Engineer: A lone tyrosine stands out in this arginine-rich site, on the N-terminal loop of an HTH merR-type domain-containing protein from Hahella.

The target is MAREIKIDVTYSFTLGELSDRAGVSPDFILELVDLGVLEPTRKDKVLIFESRSLARLQRARRLQRDLDVNLPGIAMCLDLLDEIKQLRWEIDNLRRLHKSEFEE

The starting minibinder is GPDIPNMSKKEQKQFLDGLIEKIREHDKATGAEKEGLKKYIQDTLKYAIDRAVDDDFNVKLNNLQINFERTFLA

The predicted pose of the binder on its target:
């Protein structure tokens, strides 16, 4: 029986599970939550993090490791990267609208 | 290794599809071949996860790593 390979699912993690998988302390994760970098939900008595939080945490850890940037600096970097992604999306949308209006 | 940070969306899909094929090969393999494929898959995923800058791509890489661990190695 062929085993399933799934890449488009959402995994959930507790604080401890996220800490273990990303190789960072729980305190590091909680500081990122305080800074608004990570936005977990509360389910009963625990914080629940999703797959995107793991990706952002891994990027935050790389910034700390490679650039020796403090946590407020990491938060600013991630905010700027988010804004760049949003602006690129808006540029792509404007290019599609422009092409549609003038395409013959 | 591959230039992970600068991959286009098409290149990202090709990279993931290639890893999926290697996981399928691992599932069918035995002995030394299986162990070599395991090492290749784990090393390639670790390399890519450490370098990916696109959050959507990194989510898919993490999901594939977790799926491999839970379904094929457990």
């Amino acid at each position: 029986m062929a085993r399933e390979i799934k890449i488009d699912v959402t995994y959930s993690f507790t604080l401890g599970e996220l800490s273990d998988r990303a190789g960072v302390s729980p305190d590091f994760i909680l500081e990122l939550v305080d800074l608004g970098v990570l936005e977990p939900t509360r389910k009963d008595k625990v914080l629940i993090f999703e797959s995107r939080s793991l990706a952002r945490l891994q990027r935050a850890r790389r910034l700390q490791r490679d650039l020796d940037v403090n946590l407020p600096g990491i938060a600013m970097c991630l905010d700027l990267l988010d804004e760049i992604k949003q602006l690129r999306w808006e540029i792509d949308n404007l290019r599609r609208l422009h092409k549609s209006e003038f395409e013959e | 290794g591959p230039d992970i940070p600068n991959m286009s969306k098409k290149e990202q899909k090709q990279f993931l599809d290639g890893l999926i094929e290697k996981i399928r090969e691992h599932d069918k393999a035995t002995g030394a071949e299986k162990e070599g494929l395991k090492k290749y898959i784990q090393d390639t995923l670790k390399y890519a996860i450490d370098r990916a800058v696109d959050d959507d791509f990194n989510v898919k890489l993490n999901n594939l790593q977790i799926n491999f661990e839970r379904t094929f190695l457990a």

How do they meet?

Analyst: All structures and outcomes here are computed, and none is measured. The binder's helices 1 and 3 lie along the target's loop from Arg3 past that tyrosine, Tyr11. Helix 3 also meets the target's Arg21 and helical stretch from Ser51 to Arg62. Each mutant is compared with the parent, the best design so far.

Engineer: What do Val53→Trp, in the binder's loop, and Asn62→Gln, in helix 3, do together?

Analyst: The pair is predicted to be deleterious. Val53 only grazes the target's Arg59 and Arg62, whereas tryptophan reaches its Leu81 and makes a backbone hydrogen bond to Arg59. Glutamine keeps asparagine's contacts with the target's Leu54 and Gln58. Neither mutation can be blamed separately.

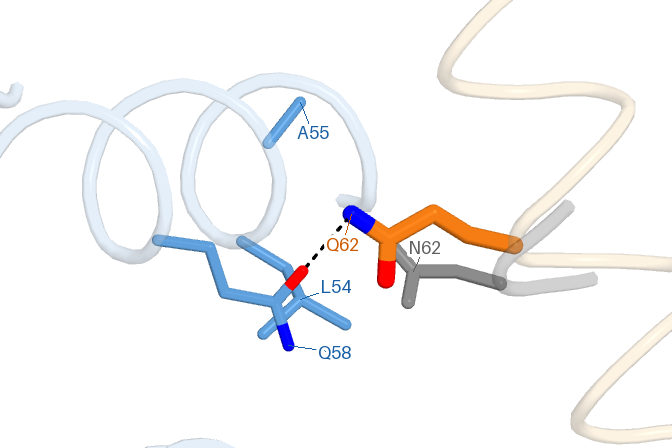
Asn62→Gln, with the old side chain gray, the new one orange and the target's Leu54, Ala55 and Gln58 blue. Only one of the repeated predictions is pictured each time, with dashes for its possible hydrogen bonds; the text follows the consensus of the predictions, so the two can differ.

Engineer: And Asp54→Tyr, in that loop?

Analyst: The modelled interface deteriorates. Aspartate brushes the target's Lys85; tyrosine hydrogen-bonds to its Arg88, but the binder's Asp56 loses a salt bridge to the target's Arg52. Negative charge may suit this basic surface better.

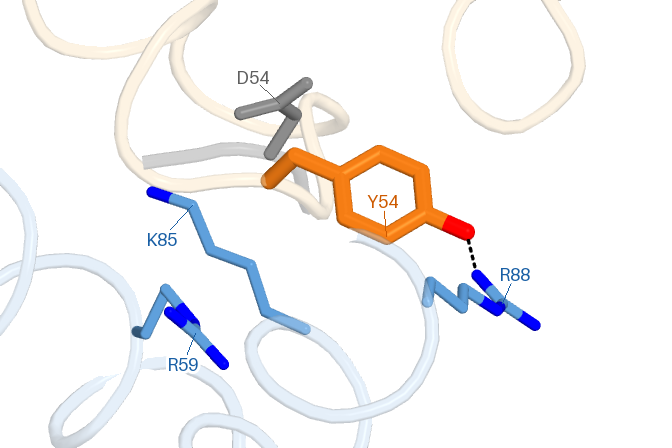
Asp54→Tyr with the target's Arg59, Lys85 and Arg88.

Engineer: What about Glu69→Ala in helix 3?

Analyst: This mutant is far less likely to bind, by the model. Glutamate forms a salt bridge with the target's Arg21, which alanine cannot do. No reliable placement emerges, suggesting that the charge pair anchors the helix.

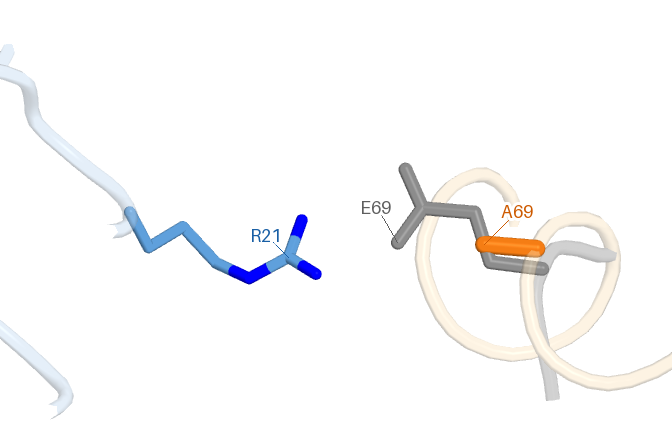
Glu69→Ala, overlaid on the parent's pose, with the target's Arg21.

Engineer: How does Asp54→Gly fare with Phe72→Leu, near the end of helix 3?

Analyst: A much weaker binder is expected, and its position is uncertain. Glycine removes a charge and may loosen the loop, while leucine replaces a ring resting against the target's Arg3 and Ile5. Either could contribute.

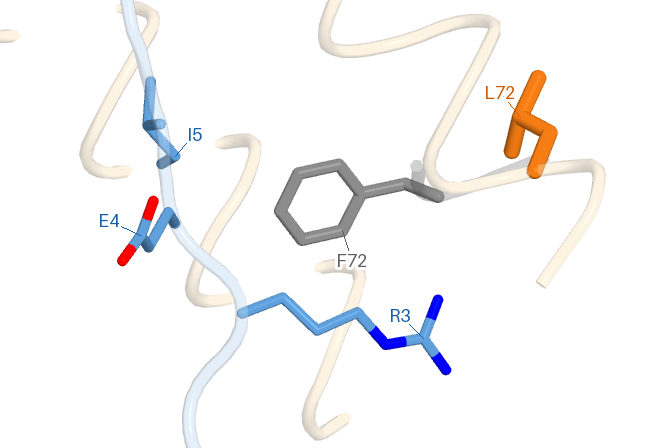
Phe72→Leu, overlaid on the parent's pose, with the target's Arg3, Glu4 and Ile5.

Engineer: Suppose Asp54→Asn accompanies Phe72→Leu instead?

Analyst: That is also predicted to be deleterious, though less severely. Neither new residue keeps steady contact, and the binder's Asp55 and Asp56 lose their salt bridges to the target's Arg52. Asparagine seems better tolerated than glycine, perhaps because it is less flexible.

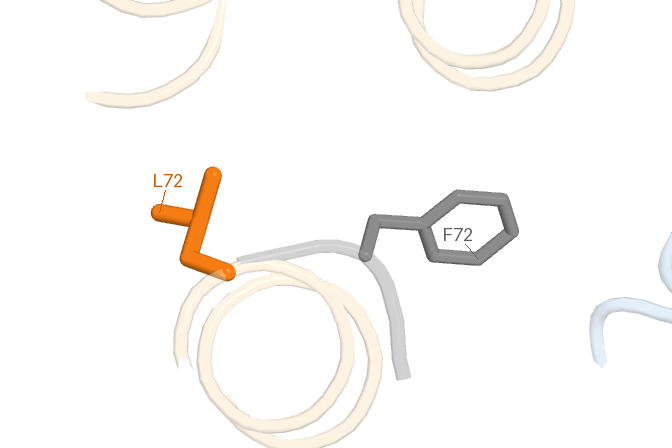
Phe72→Leu, with the parent overlaid on the mutant's pose and no target residue near enough to draw.

Engineer: What happens with Thr71→Asp in helix 3?

Analyst: The modelled interface improves, and this becomes the parent. Aspartate gives up threonine's packing against the target's Arg3, keeps the backbone hydrogen bond to it, and adds a salt bridge with the target's Lys6. That charge pairing probably explains the gain.

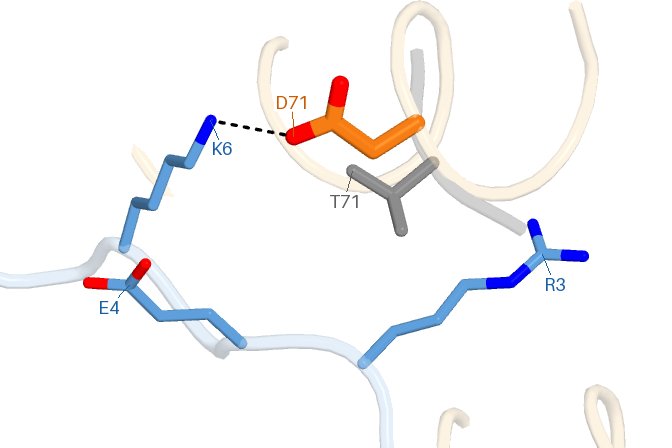
Thr71→Asp with the target's Arg3, Glu4 and Lys6.

Engineer: And Asp50→Glu in helix 2?

Analyst: By the model, it is less likely to bind. Both acids make a backbone hydrogen bond to the target's Arg62, so extra length adds no contact. The binder's Asn58 loses its hydrogen bond to the target's Gln58, but the cause is unclear.

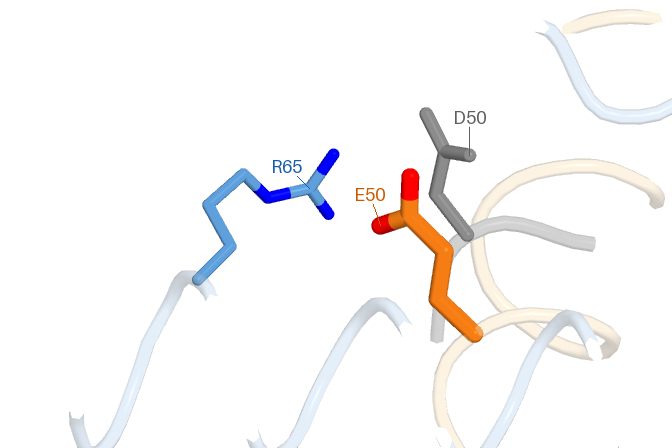
Asp50→Glu with the target's Arg65.

Engineer: What about its neighbor, Ile49→Met?

Analyst: The mutant is expected to be a weaker binder. Isoleucine skims the target's Gln58 in this parent, while methionine makes a backbone hydrogen bond to its Arg62. The binder's Asn58, Asn63 and Asn67 lose or exchange contacts, so the flexible side chain may shift the fit.

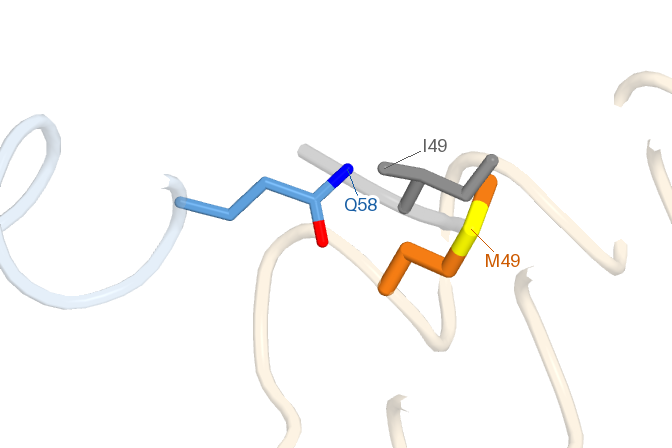
Ile49→Met with the target's Gln58.

Engineer: How does Asn58→Ala in helix 3 compare?

Analyst: It is predicted to be neutral, and the parent stays. Alanine still touches the target's Ala55 but drops asparagine's hydrogen bond to its Gln58. That bond looks dispensable, though shifting contacts along the target's loop may compensate.

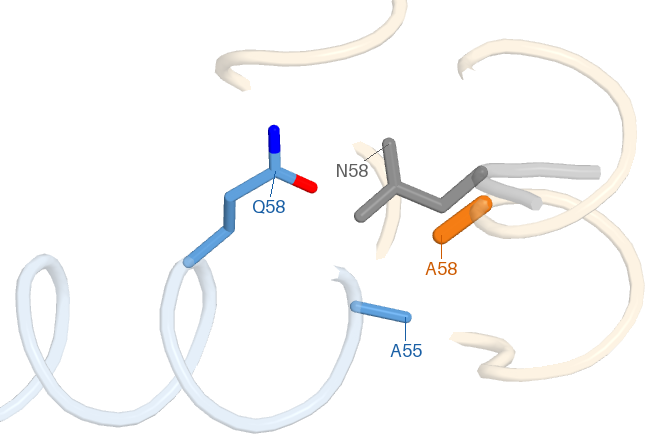
Asn58→Ala with the target's Ala55 and Gln58.

Engineer: And Ile66→Phe, further along that helix?

Analyst: The modelled interface deteriorates sharply. Isoleucine nestles among the target's Tyr11, Phe13 and Arg21; with phenylalanine, no dependable binding arrangement appears. The rigid ring is probably too bulky for that space.

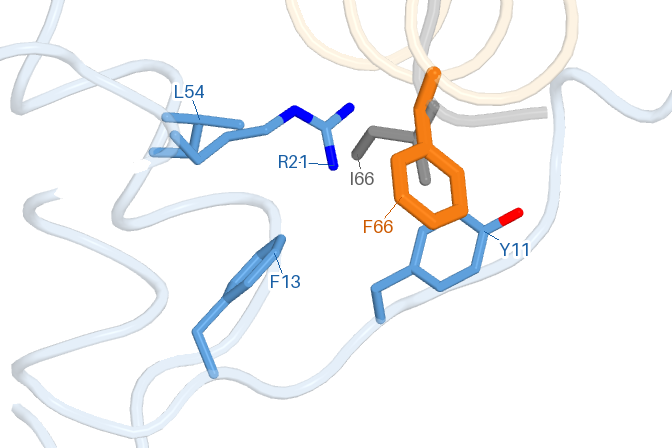
Ile66→Phe with the target's Tyr11, Phe13, Arg21 and Leu54.

Engineer: What does Ile23→Tyr do in helix 1?

Analyst: It makes binding more likely, by the model, and is carried forward. Both side chains lean against the target's Ile5, but the binder's Asp27 and Asn67 now gain hydrogen bonds to the target backbone at Arg3 and Glu4, respectively. The broader ring may steady that loop.

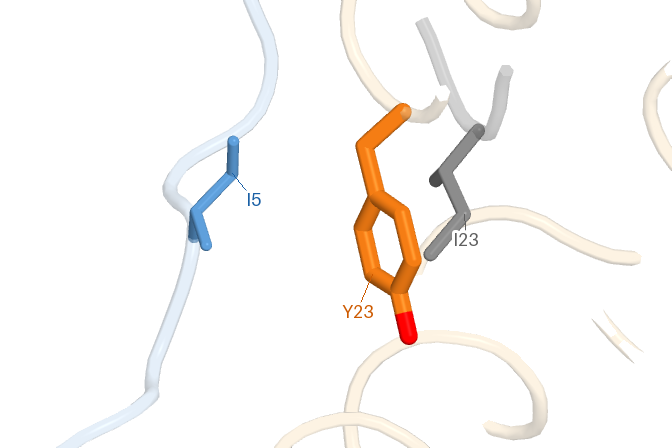
Ile23→Tyr with the target's Ile5.

Engineer: What about Asn58→Leu together with Asp71→Glu?

Analyst: A stronger binder is expected, so both enter the parent. Leucine trades the hydrogen bond to the target's Gln58 for packing that extends from its Ala55 to Arg59. Glutamate keeps aspartate's bonds and also lies along the target's Lys6. Both may gain from the long carbon stems of basic residues, but their contributions cannot be separated.

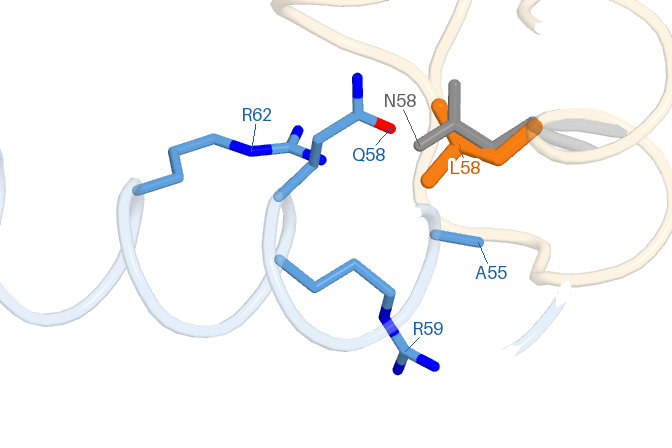
Asn58→Leu with the target's Ala55, Gln58, Arg59 and Arg62.

Engineer: And Arg70→Met in helix 3?

Analyst: That mutation is predicted to be deleterious. Arginine only brushes the target's Tyr11, and methionine makes no lasting contact. The binder's Gln65 also loses its hydrogen bond to the target's Arg21, so arginine may help indirectly.

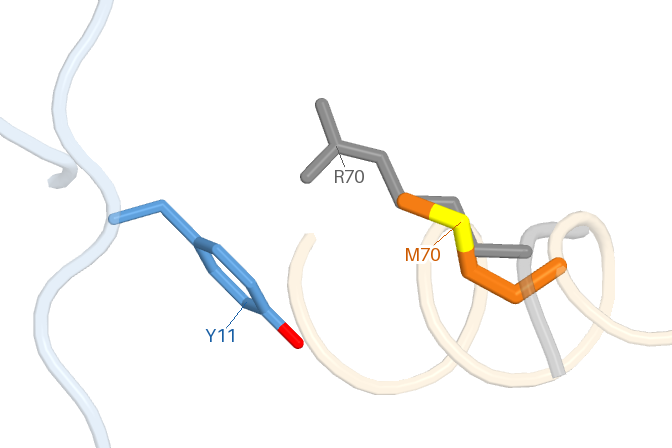
Arg70→Met with the target's Tyr11.

Engineer: How do Ile66→Val and Asn67→His fare in that helix?

Analyst: Together they make binding less likely, by the model. Valine keeps isoleucine's partners with less bulk. Histidine hydrogen-bonds to the target's Tyr11 but abandons asparagine's bonds to the backbone of its Glu4 and Lys6, and the binder's Glu71 loses its salt bridge. The disrupted polar network is a plausible cause, though valine may contribute.

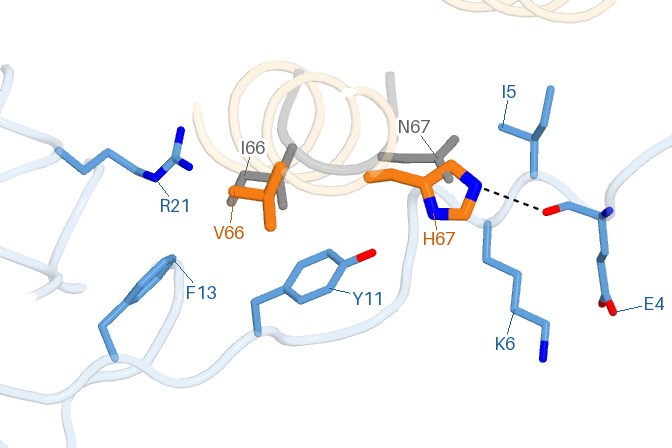
Ile66→Val and Asn67→His with the target's Glu4, Ile5, Lys6, Tyr11, Phe13 and Arg21.

Engineer: What about Ala52→Ile in the binder's loop?

Analyst: The modelled interface deteriorates. The backbone hydrogen bond to the target's Arg62 persists, and the binder's Asp56 gains a salt bridge to the target's Arg52, so the contacts do not explain the result.

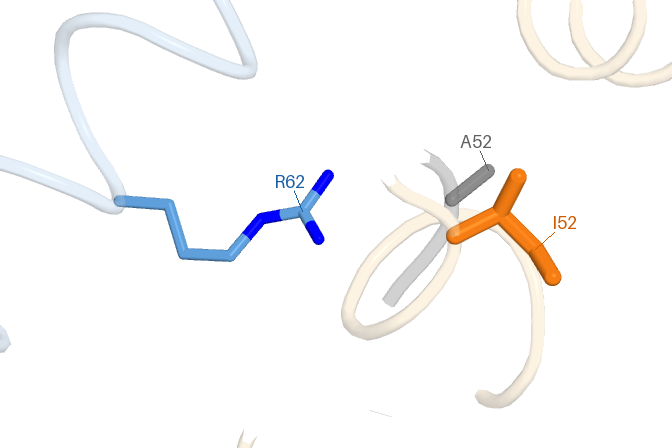
Ala52→Ile with the target's Arg62.

Engineer: And Lys60→Trp with Leu64→Trp, both in helix 3?

Analyst: This mutant is expected to bind more weakly. Both original residues touch the target's Ile7, but only Trp60 still does. The binder's Leu16 also loses Ile7, and its Asp27 loses the target's Arg3. The added bulk may push the loop away from helix 1.

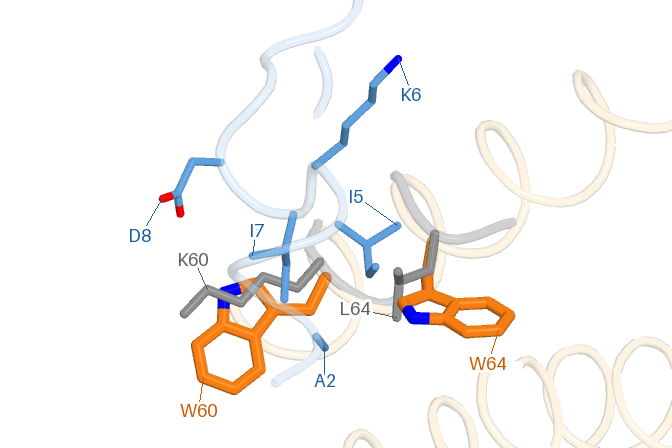
Lys60→Trp and Leu64→Trp with the target's Ala2, Ile5, Lys6, Ile7 and Asp8.

Engineer: What does Phe72→Leu do alone?

Analyst: It is predicted to be deleterious. Leucine fails to keep the ring's contacts with the target's Arg3 and Ile5, and the binder's Asn67 loses its hydrogen bond to the target's Lys6 backbone. The ring apparently helps hold this loop, consistent with both earlier mutants containing this mutation.

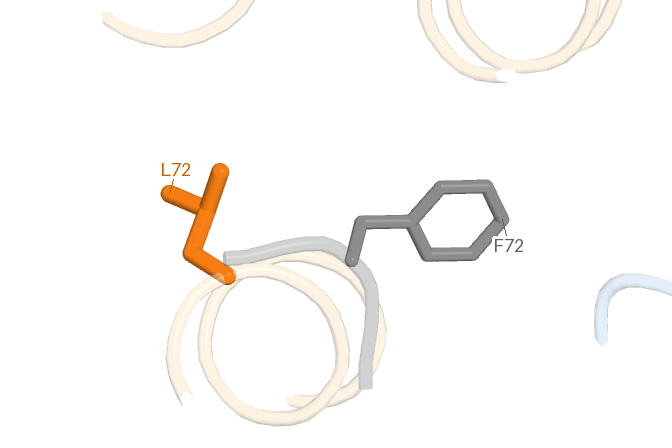
Phe72→Leu alone, with the parent overlaid on the mutant's pose and no target residue within drawing range.

Engineer: Which design comes out best?

Analyst: The one carrying Ile23→Tyr, Asn58→Leu and Thr71→Glu, the last by way of aspartate. It has a confidently modelled interface and is expected to be a far stronger binder than the start.

Its sequence is GPDIPNMSKKEQKQFLDGLIEKYREHDKATGAEKEGLKKYIQDTLKYAIDRAVDDDFLVKLNNLQINFEREFLA

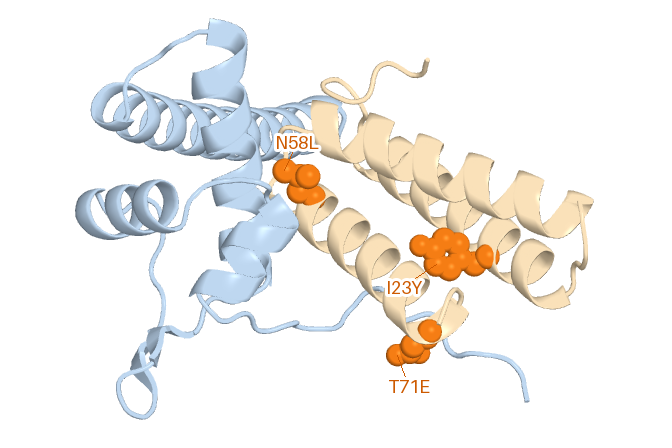
The final complex, with the target pale blue, the binder pale orange and side chains changed from the start as orange spheres.

Engineer: So what does this target want from a binder?

Analyst: The predictions favor acids facing its basic residues: the binder's Glu69 at the target's Arg21, Glu71 at Lys6, Asp27 at Arg3, and Asp54 and Asp55 at the patch around Arg59 and Lys85. They favor aromatic rings at binder positions 23 and 72 against the target's Ile5, and isoleucine at 66 beside its Tyr11 and Phe13. The binder's Asn63 and Asn67 supply amides that grip the loop's backbone, while position 58 accepts a nonpolar side chain.

They disfavor removing the charge at binder position 69, placing phenylalanine at 66, shrinking the ring at 72, or putting tryptophans at both 60 and 64. Around positions 49 to 54, where the binder's backbone meets the target's Arg59 and Arg62, they favor keeping the original residues.